How does an antibody grip a surface where opposite charges sit side by side? This site on a YugN-like family protein from Cohnella is built mostly from strands that mix arginines with acidic and hydrophobic side chains, so a group that suits one residue may repel its neighbour. The structures and binding effects described here, however plausible, are computed predictions rather than measurements.

Target sequence: MLLDNTGLNGMRSDLGHLDESGDKLGFVRWQWEYRRATYDLKLHDRTNGQDYFLRITTRAIEGKLENPDAILEVEAVYIGRATFPHGLDYESPIPQPILNAATQRTQDLKKLLS

Starting antibody Fv: VH: QVQLQESGPGLVKPSETLSLTCTVSGFPVSEYSLHWVRQAPGKGLEWLGVIYSVGYTNYNTPFTSRLTISVDTSKNQFSLKLSSVTAADTAVYYCARESKSFLVHWGQGTLVTVSS VL: EIVLTQSPDFQSVTPKEKVTITCRASQSVRKFRHWYQQKPDQSPKLLIKHTSTLESGIPSRFSGSGSGTDFTLTINSLEAEDAATYYCQQDLSSPDTFGQGTKLEIK

Here is the predicted structure of the unmutated complex.
């Protein structure tokens, strides 16, 4: 599920600041490509026992991902049910409590990046 | 060499749709964030919107209901459509590409006049 | 939306003078503040990126600085070719915004 009203799309940060801000909120950075990284936050639904990821995709628009001064741009924000080993099921419904928590965390991140 | 070139009608009637194309060369249109900026005669620069390489768009708030930015990868072009135009939409329209997160590459600009 | 307000709107200057243009943002934009020059009938040209870094090919008489919500463009010995309109910009968050412009003219 794409979250397109977060205000995060197109936001910019240096890598060091984004890592620090994400870490404060529980995000873990993953690097799948040379110039792209995702920031994933695991959300657990105790009612159905399922895990969900709030995934923020970014691209290095200046510099390299090993340099904390690199500039990253947020490309998209997704939420989906966690699949093995690092996948997301974007088709399954998202429980409202999970959606509320994800929304709050995106707003918290937006404030830290400002 | 990176080049951007705006094209489209120079005159558009009120209430109609303004449609512009930016033809790009020296890079694939799908790999960069691409912007439209306009400037009314004698006025400052106004950012209209962006299409990101992943295909997501962001529009400036006054234009969210009237503006569409799209990409045609087969023609290496991107386009602007602005519906329901008025005389206030008379401006020079620029297309621009980011280079390392900056608007370094600009088209020459094309004047669009909205008049009966 | 982040509003950028420039000062002055207009300035008449003589060659070799030092010129300072100020931009104030309605909230912090961190380092994501840039300056453009636009001459009549031309496209904008990037001068300064990320507050203080000169774009390649820009003369060293141009400089930028700033902290918090205020940032400045300085021309440290104006040349006649510097007569133009100058815009500040932020790209921290969408929408990108420009200041209203500062027009410099030669006396």

HC and LC mark residues of the antibody's heavy and light chains, each numbered sequentially. Residues without a prefix belong to the target.

Is the HC Tyr52Arg mutant going to bind the target worse? No, it is predicted to bind better. The tyrosine rests against Gly10 and Glu73, whereas arginine both lies against Glu73 and forms a salt bridge with it. That pairing apparently outweighs the nearby positive charge of Arg12 and the loss of a hydrogen bond from HC Asn58 to the Asn9 backbone. This mutant becomes the parent sequence, the best design so far and the basis for comparison.

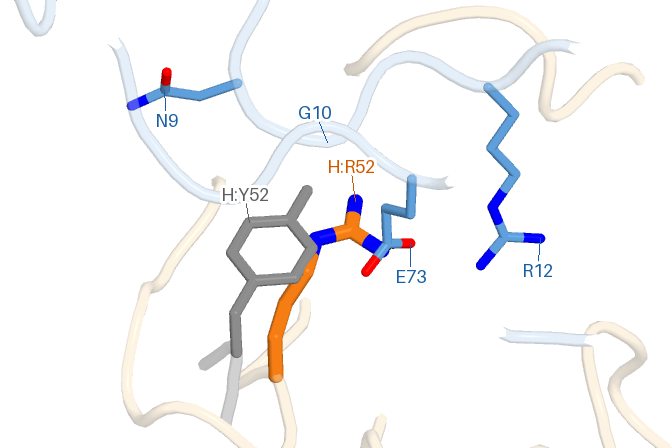
HC Tyr52Arg, with the old side chain in gray, the new one in orange, and target residues Asn9, Gly10, Arg12 and Glu73 in blue. These views use one predicted model apiece and draw its polar contacts as dashes; the discussion ignores those that don't recur across predictions.

Does HC Val104Asp make this antibody a better binder? No, a far worse one is predicted. Neither side chain makes steady contact with the target, but HC Ser101 loses its hydrogen bonds to Arg12 and Glu62 and its contact with Ile61. Replacing a hydrophobic group with a charge may unsettle the CDR-H3 loop.

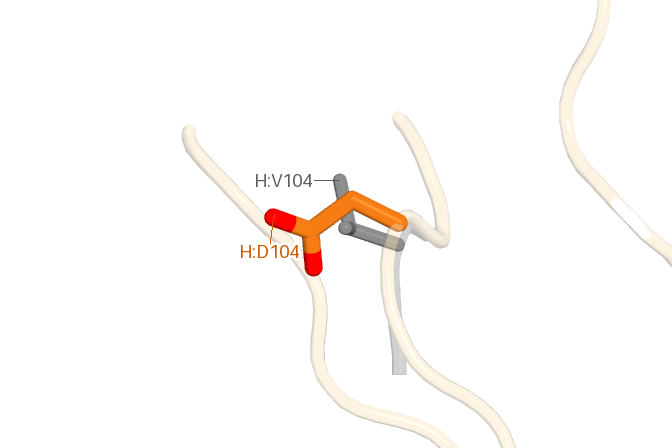
HC Val104Asp, with no target residue close enough to be drawn.

What do you predict for complex formation with HC Tyr56Phe plus LC Arg30Glu? It is predicted to be strongly disfavoured. In the parent sequence, HC Tyr56 only grazes Glu75, while LC Arg30 pairs with Asp14 and lies against His17 and Ser114. Glutamate could repel Asp14, but the mutant cannot be placed reliably on the target, and neither mutation is tested alone.

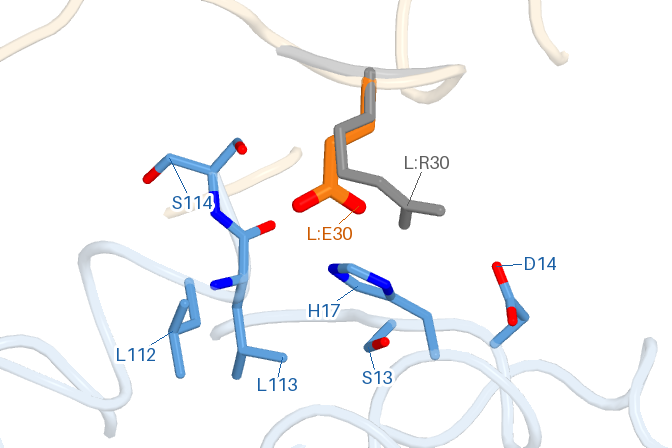
LC Arg30Glu, laid onto the parent's pose, near Asp14, His17 and Ser114.

What do HC Ser33Asn and HC Ser99Asp together do to binding? They enhance predicted binding, and both enter the parent sequence. HC Ser33 has no steady partner at this stage, whereas the longer asparagine hydrogen-bonds to Glu73. HC position 99 makes no lasting contact before or after. The new bond is a plausible explanation, although an indirect contribution from the aspartate cannot be excluded.

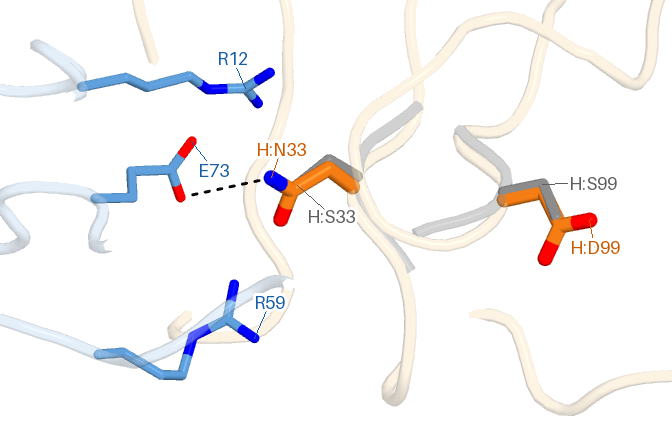
HC Ser33Asn and HC Ser99Asp, shown with Arg12, Arg59 and Glu73.

If we swap in HC Asn33Gly and HC Ser53Arg, does the antibody hold on any differently? Yes, its predicted hold weakens. Glycine gives up the bond to Glu73, and arginine replaces a hydrogen bond to Arg59 with a positive charge near Arg35 and Arg59. HC Arg52 also stops packing against Glu73. Either mutation could be responsible.

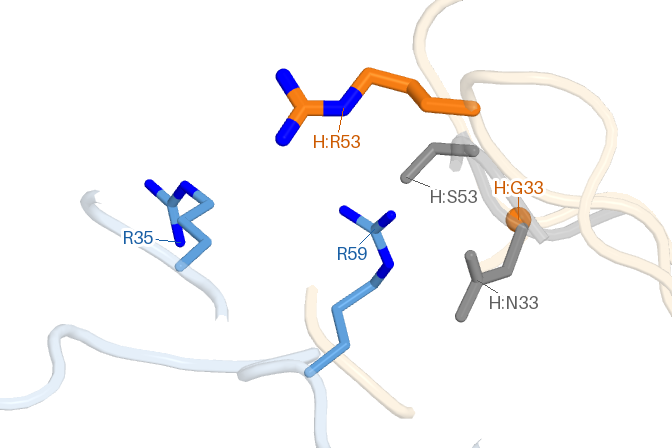
HC Ser53Arg and HC Asn33Gly, with the old binder laid onto the new pose, shown with Arg35 and Arg59.

Is the HC Ser53Pro mutant going to bind worse? No, better binding is predicted, and proline joins the parent sequence. It trades serine's hydrogen bond to Arg59 for packing against the same residue. HC Tyr56 gains contact with Ala76, and HC Arg52 no longer sits close to Arg12. The rigid ring may hold CDR-H2 in a shape that fits the site.

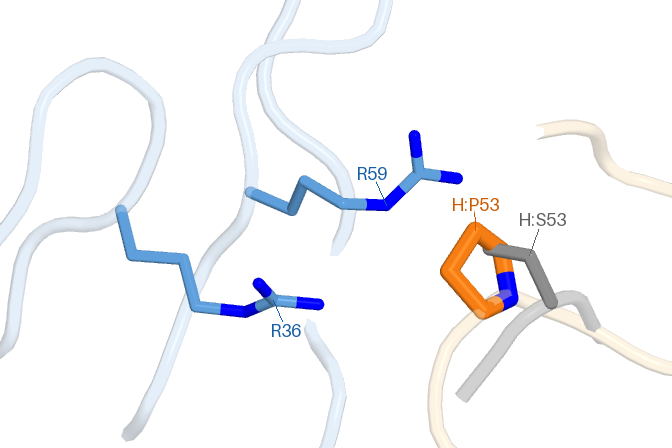
HC Ser53Pro beside Arg36 and Arg59.

Does LC Phe32Asn make a better binder? No, the prediction is a much worse one. Phenylalanine covers Arg12, Ser13 and Ile71, while the small, polar asparagine merely brushes Arg12. LC His50 also loses Ile71, and LC Leu92 loses Met11, suggesting that the broad ring supports the packing around it.

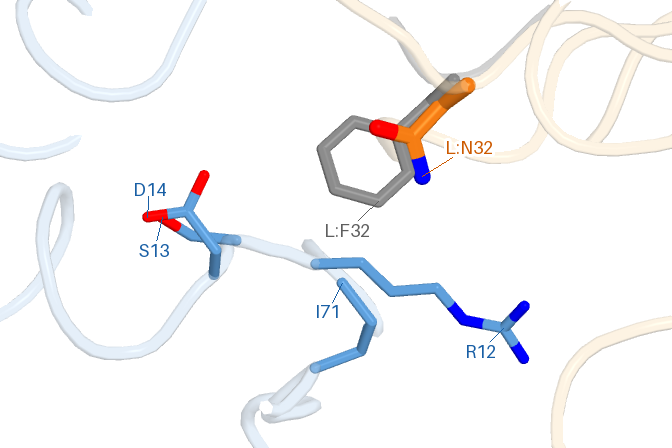
LC Phe32Asn with Arg12, Ser13, Asp14 and Ile71.

How would you expect HC Asn33Glu plus LC Leu92Ser to affect complex formation? It is predicted to be heavily disfavoured. HC Asn33 now hydrogen-bonds to both Arg59 and Glu73, and glutamate could repel the latter. LC Leu92 contacts Met11 and Ser114 and shares a backbone hydrogen bond with Arg12; serine offers much less packing surface. With no trustworthy model of the mutant complex, both explanations remain tentative.

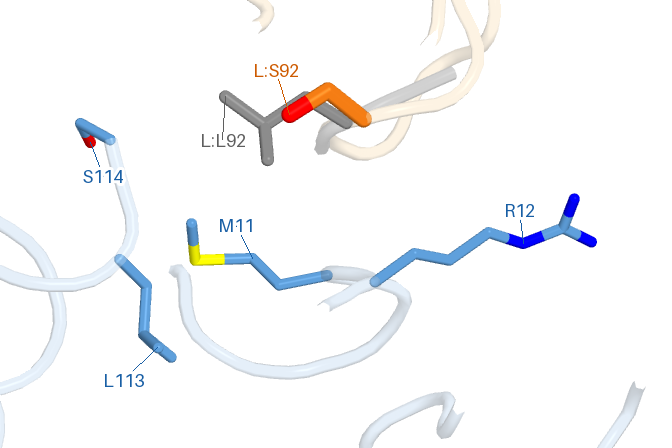
LC Leu92Ser with Met11, Arg12, Leu113 and Ser114.

What does HC Pro53Trp do to binding? It severely impairs predicted binding. Tryptophan still lies against Arg59, but HC Asn33 loses its bond to that residue, HC Tyr56 shifts from Glu75 and Ala76 to Asn9, and HC Arg52 again approaches Arg12. The added bulk, or the loss of proline's rigidity, seems to displace the neighbours.

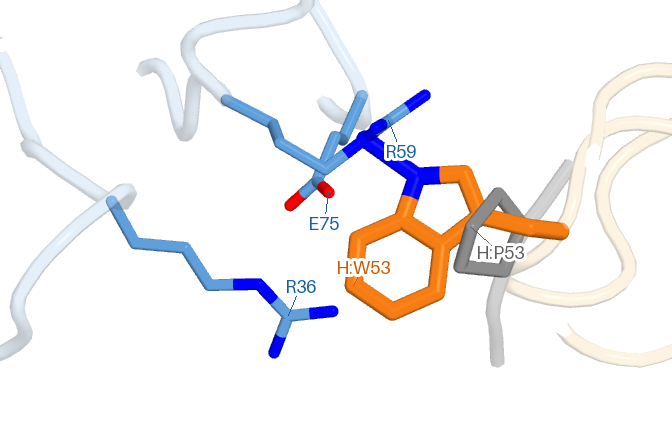
HC Pro53Trp near Arg36, Arg59 and Glu75.

If we swap in LC His50Phe and LC Ser93Tyr, does the grip change? Yes, it is predicted to loosen greatly. Phenylalanine gives up histidine's contact with Ile71 and only skims Glu62. Tyrosine keeps serine's contact with Met11 and adds a hydrogen bond to Ser114, but LC Leu92 exchanges its packing against Ser114 for Arg12, and HC Ser101 loses its bond to Glu62. The gains apparently fall short, though the cost cannot be assigned to either mutation.

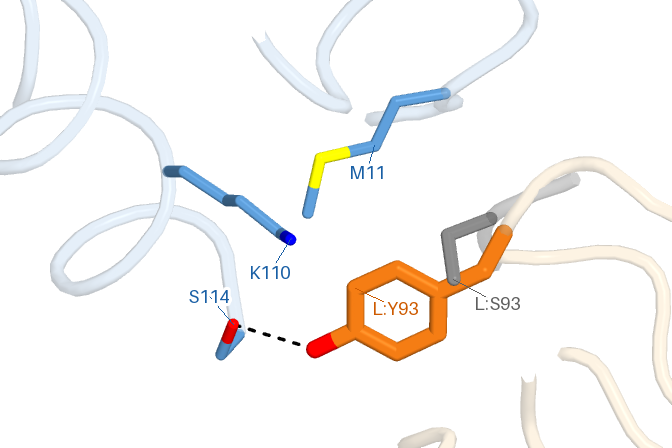
LC Ser93Tyr with Met11, Lys110 and Ser114.

Is the mutant carrying HC Pro53Asp and LC Asp91Trp going to bind worse? Yes, far worse, according to the prediction. The new aspartate forms a salt bridge with Arg59, but tryptophan sacrifices the one to Arg12, offering packing and a backbone hydrogen bond there. HC Ser101 loses Ile61 and Glu62, and LC His50 loses Ile71. Crowding and lost charge pairing around Arg12 are plausible causes, as is the removal of proline.

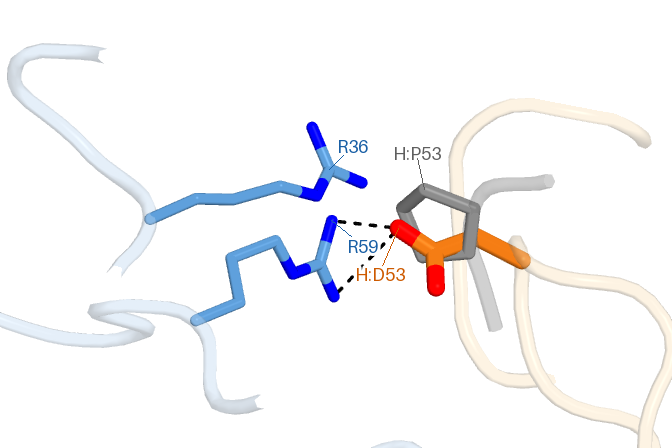
HC Pro53Asp beside Arg36 and Arg59.

Does HC Arg52Asp make the antibody a better binder? No, it is expected to be a far worse one. The salt bridge and packing with Glu73 disappear, and a negative charge now faces both Glu73 and Glu75. HC Tyr56 also loses Ala76. Since arginine outperforms tyrosine as well, this acidic patch appears to prefer a positive partner.

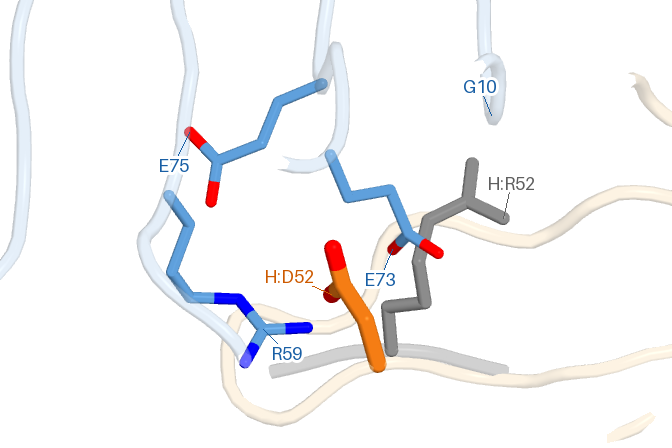
HC Arg52Asp with Gly10, Arg59, Glu73 and Glu75.

What outcome do you predict for HC Asn58Tyr? Complex formation is predicted to be disfavoured. Asparagine lightly touches Asn9 and Gly10, and tyrosine just grazes Asn9, while LC Ser93 loses contact with Met11. These small differences do not clearly explain the result.

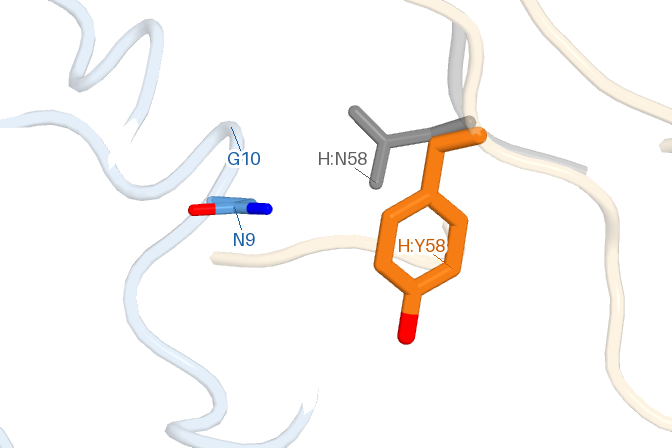
HC Asn58Tyr near Asn9 and Gly10.

What does LC Arg30Tyr do to binding? It leaves predicted binding about the same, so the parent sequence keeps arginine. Tyrosine replaces the salt bridge to Asp14 with a hydrogen bond and packing, and it retains His17 but not Ser114. LC Ser93 loses Met11. The new contacts seem to compensate, suggesting that a positive charge is not essential here.

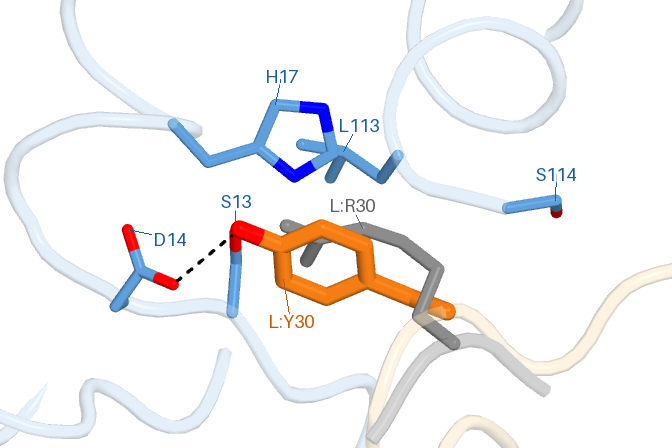
LC Arg30Tyr with Asp14, His17 and Ser114.

If we swap in HC Asn33Trp and HC Val54Tyr, does the antibody hold on differently? Yes, its predicted hold is much weaker. Tryptophan removes the compact amide linking Arg59 and Glu73, while tyrosine replaces a valine that scarcely reaches Arg36 and Glu75. Either large ring might crowd the interface, but the modelled placement is too uncertain to tell.

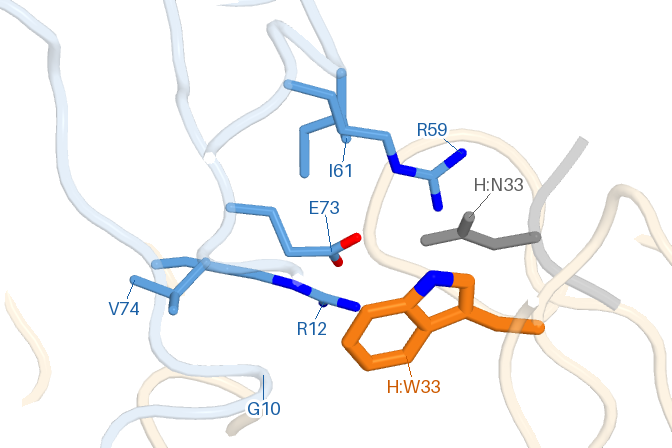
HC Asn33Trp among Arg12, Arg59, Ile61 and Glu73.

Is the HC Asn33Pro mutant going to bind worse? Yes, much worse binding is predicted. Proline makes no steady target contact, so the bonds to Arg59 and Glu73 vanish. HC Arg52 ends up near Arg12, and HC Tyr56 loses Ala76. Asparagine probably suits this spot because its amide can both accept and donate hydrogen bonds, though proline may also distort the backbone.

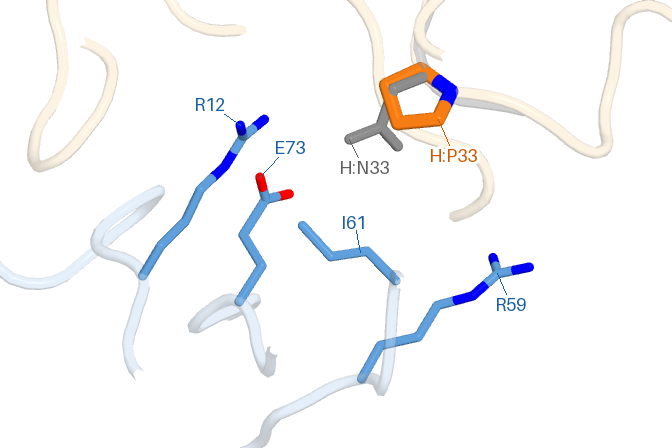
HC Asn33Pro with Arg12, Arg59, Ile61 and Glu73.

The best design overall carries HC Ser33Asn, HC Tyr52Arg, HC Ser53Pro and HC Ser99Asp. It is predicted to bind far better than the start, with a confidently modelled interface.

Its sequence: VH: QVQLQESGPGLVKPSETLSLTCTVSGFPVSEYNLHWVRQAPGKGLEWLGVIRPVGYTNYNTPFTSRLTISVDTSKNQFSLKLSSVTAADTAVYYCAREDKSFLVHWGQGTLVTVSS VL: EIVLTQSPDFQSVTPKEKVTITCRASQSVRKFRHWYQQKPDQSPKLLIKHTSTLESGIPSRFSGSGSGTDFTLTINSLEAEDAATYYCQQDLSSPDTFGQGTKLEIK

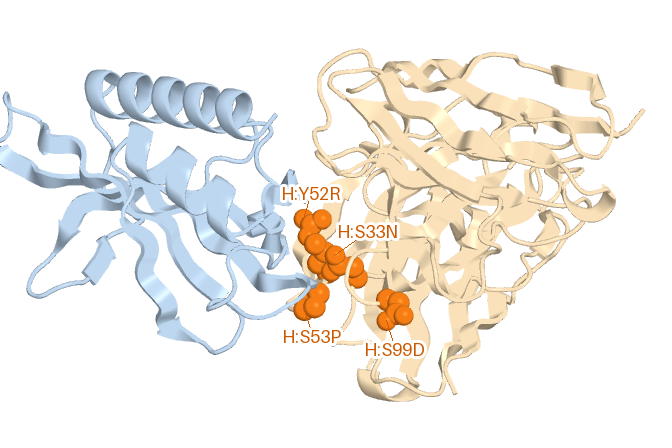
The whole final complex, with the target in pale blue, the binder in pale orange, and side chains that differ from the start as orange spheres.

Against this target, the predictions favour matching charges locally: a positive side chain at HC 52 for Glu73, a neutral amide at HC 33 between Arg59 and Glu73, and a compact proline at HC 53 against Arg59. The best design also pairs Arg12 with the acids HC Glu98 and LC Asp91, while HC Ser101 hydrogen-bonds to Arg12 and Glu62.

For packing, they favour an aromatic ring at LC 32 and, less certainly, leucine at LC 92 against Met11 and histidine at LC 50 against Ile71. LC 30 can meet Asp14 with either arginine or tyrosine. They argue against acids at HC 52 or HC 104, proline at HC 33, large rings at HC 53 or HC 58, and new contacts gained at the expense of the surrounding network.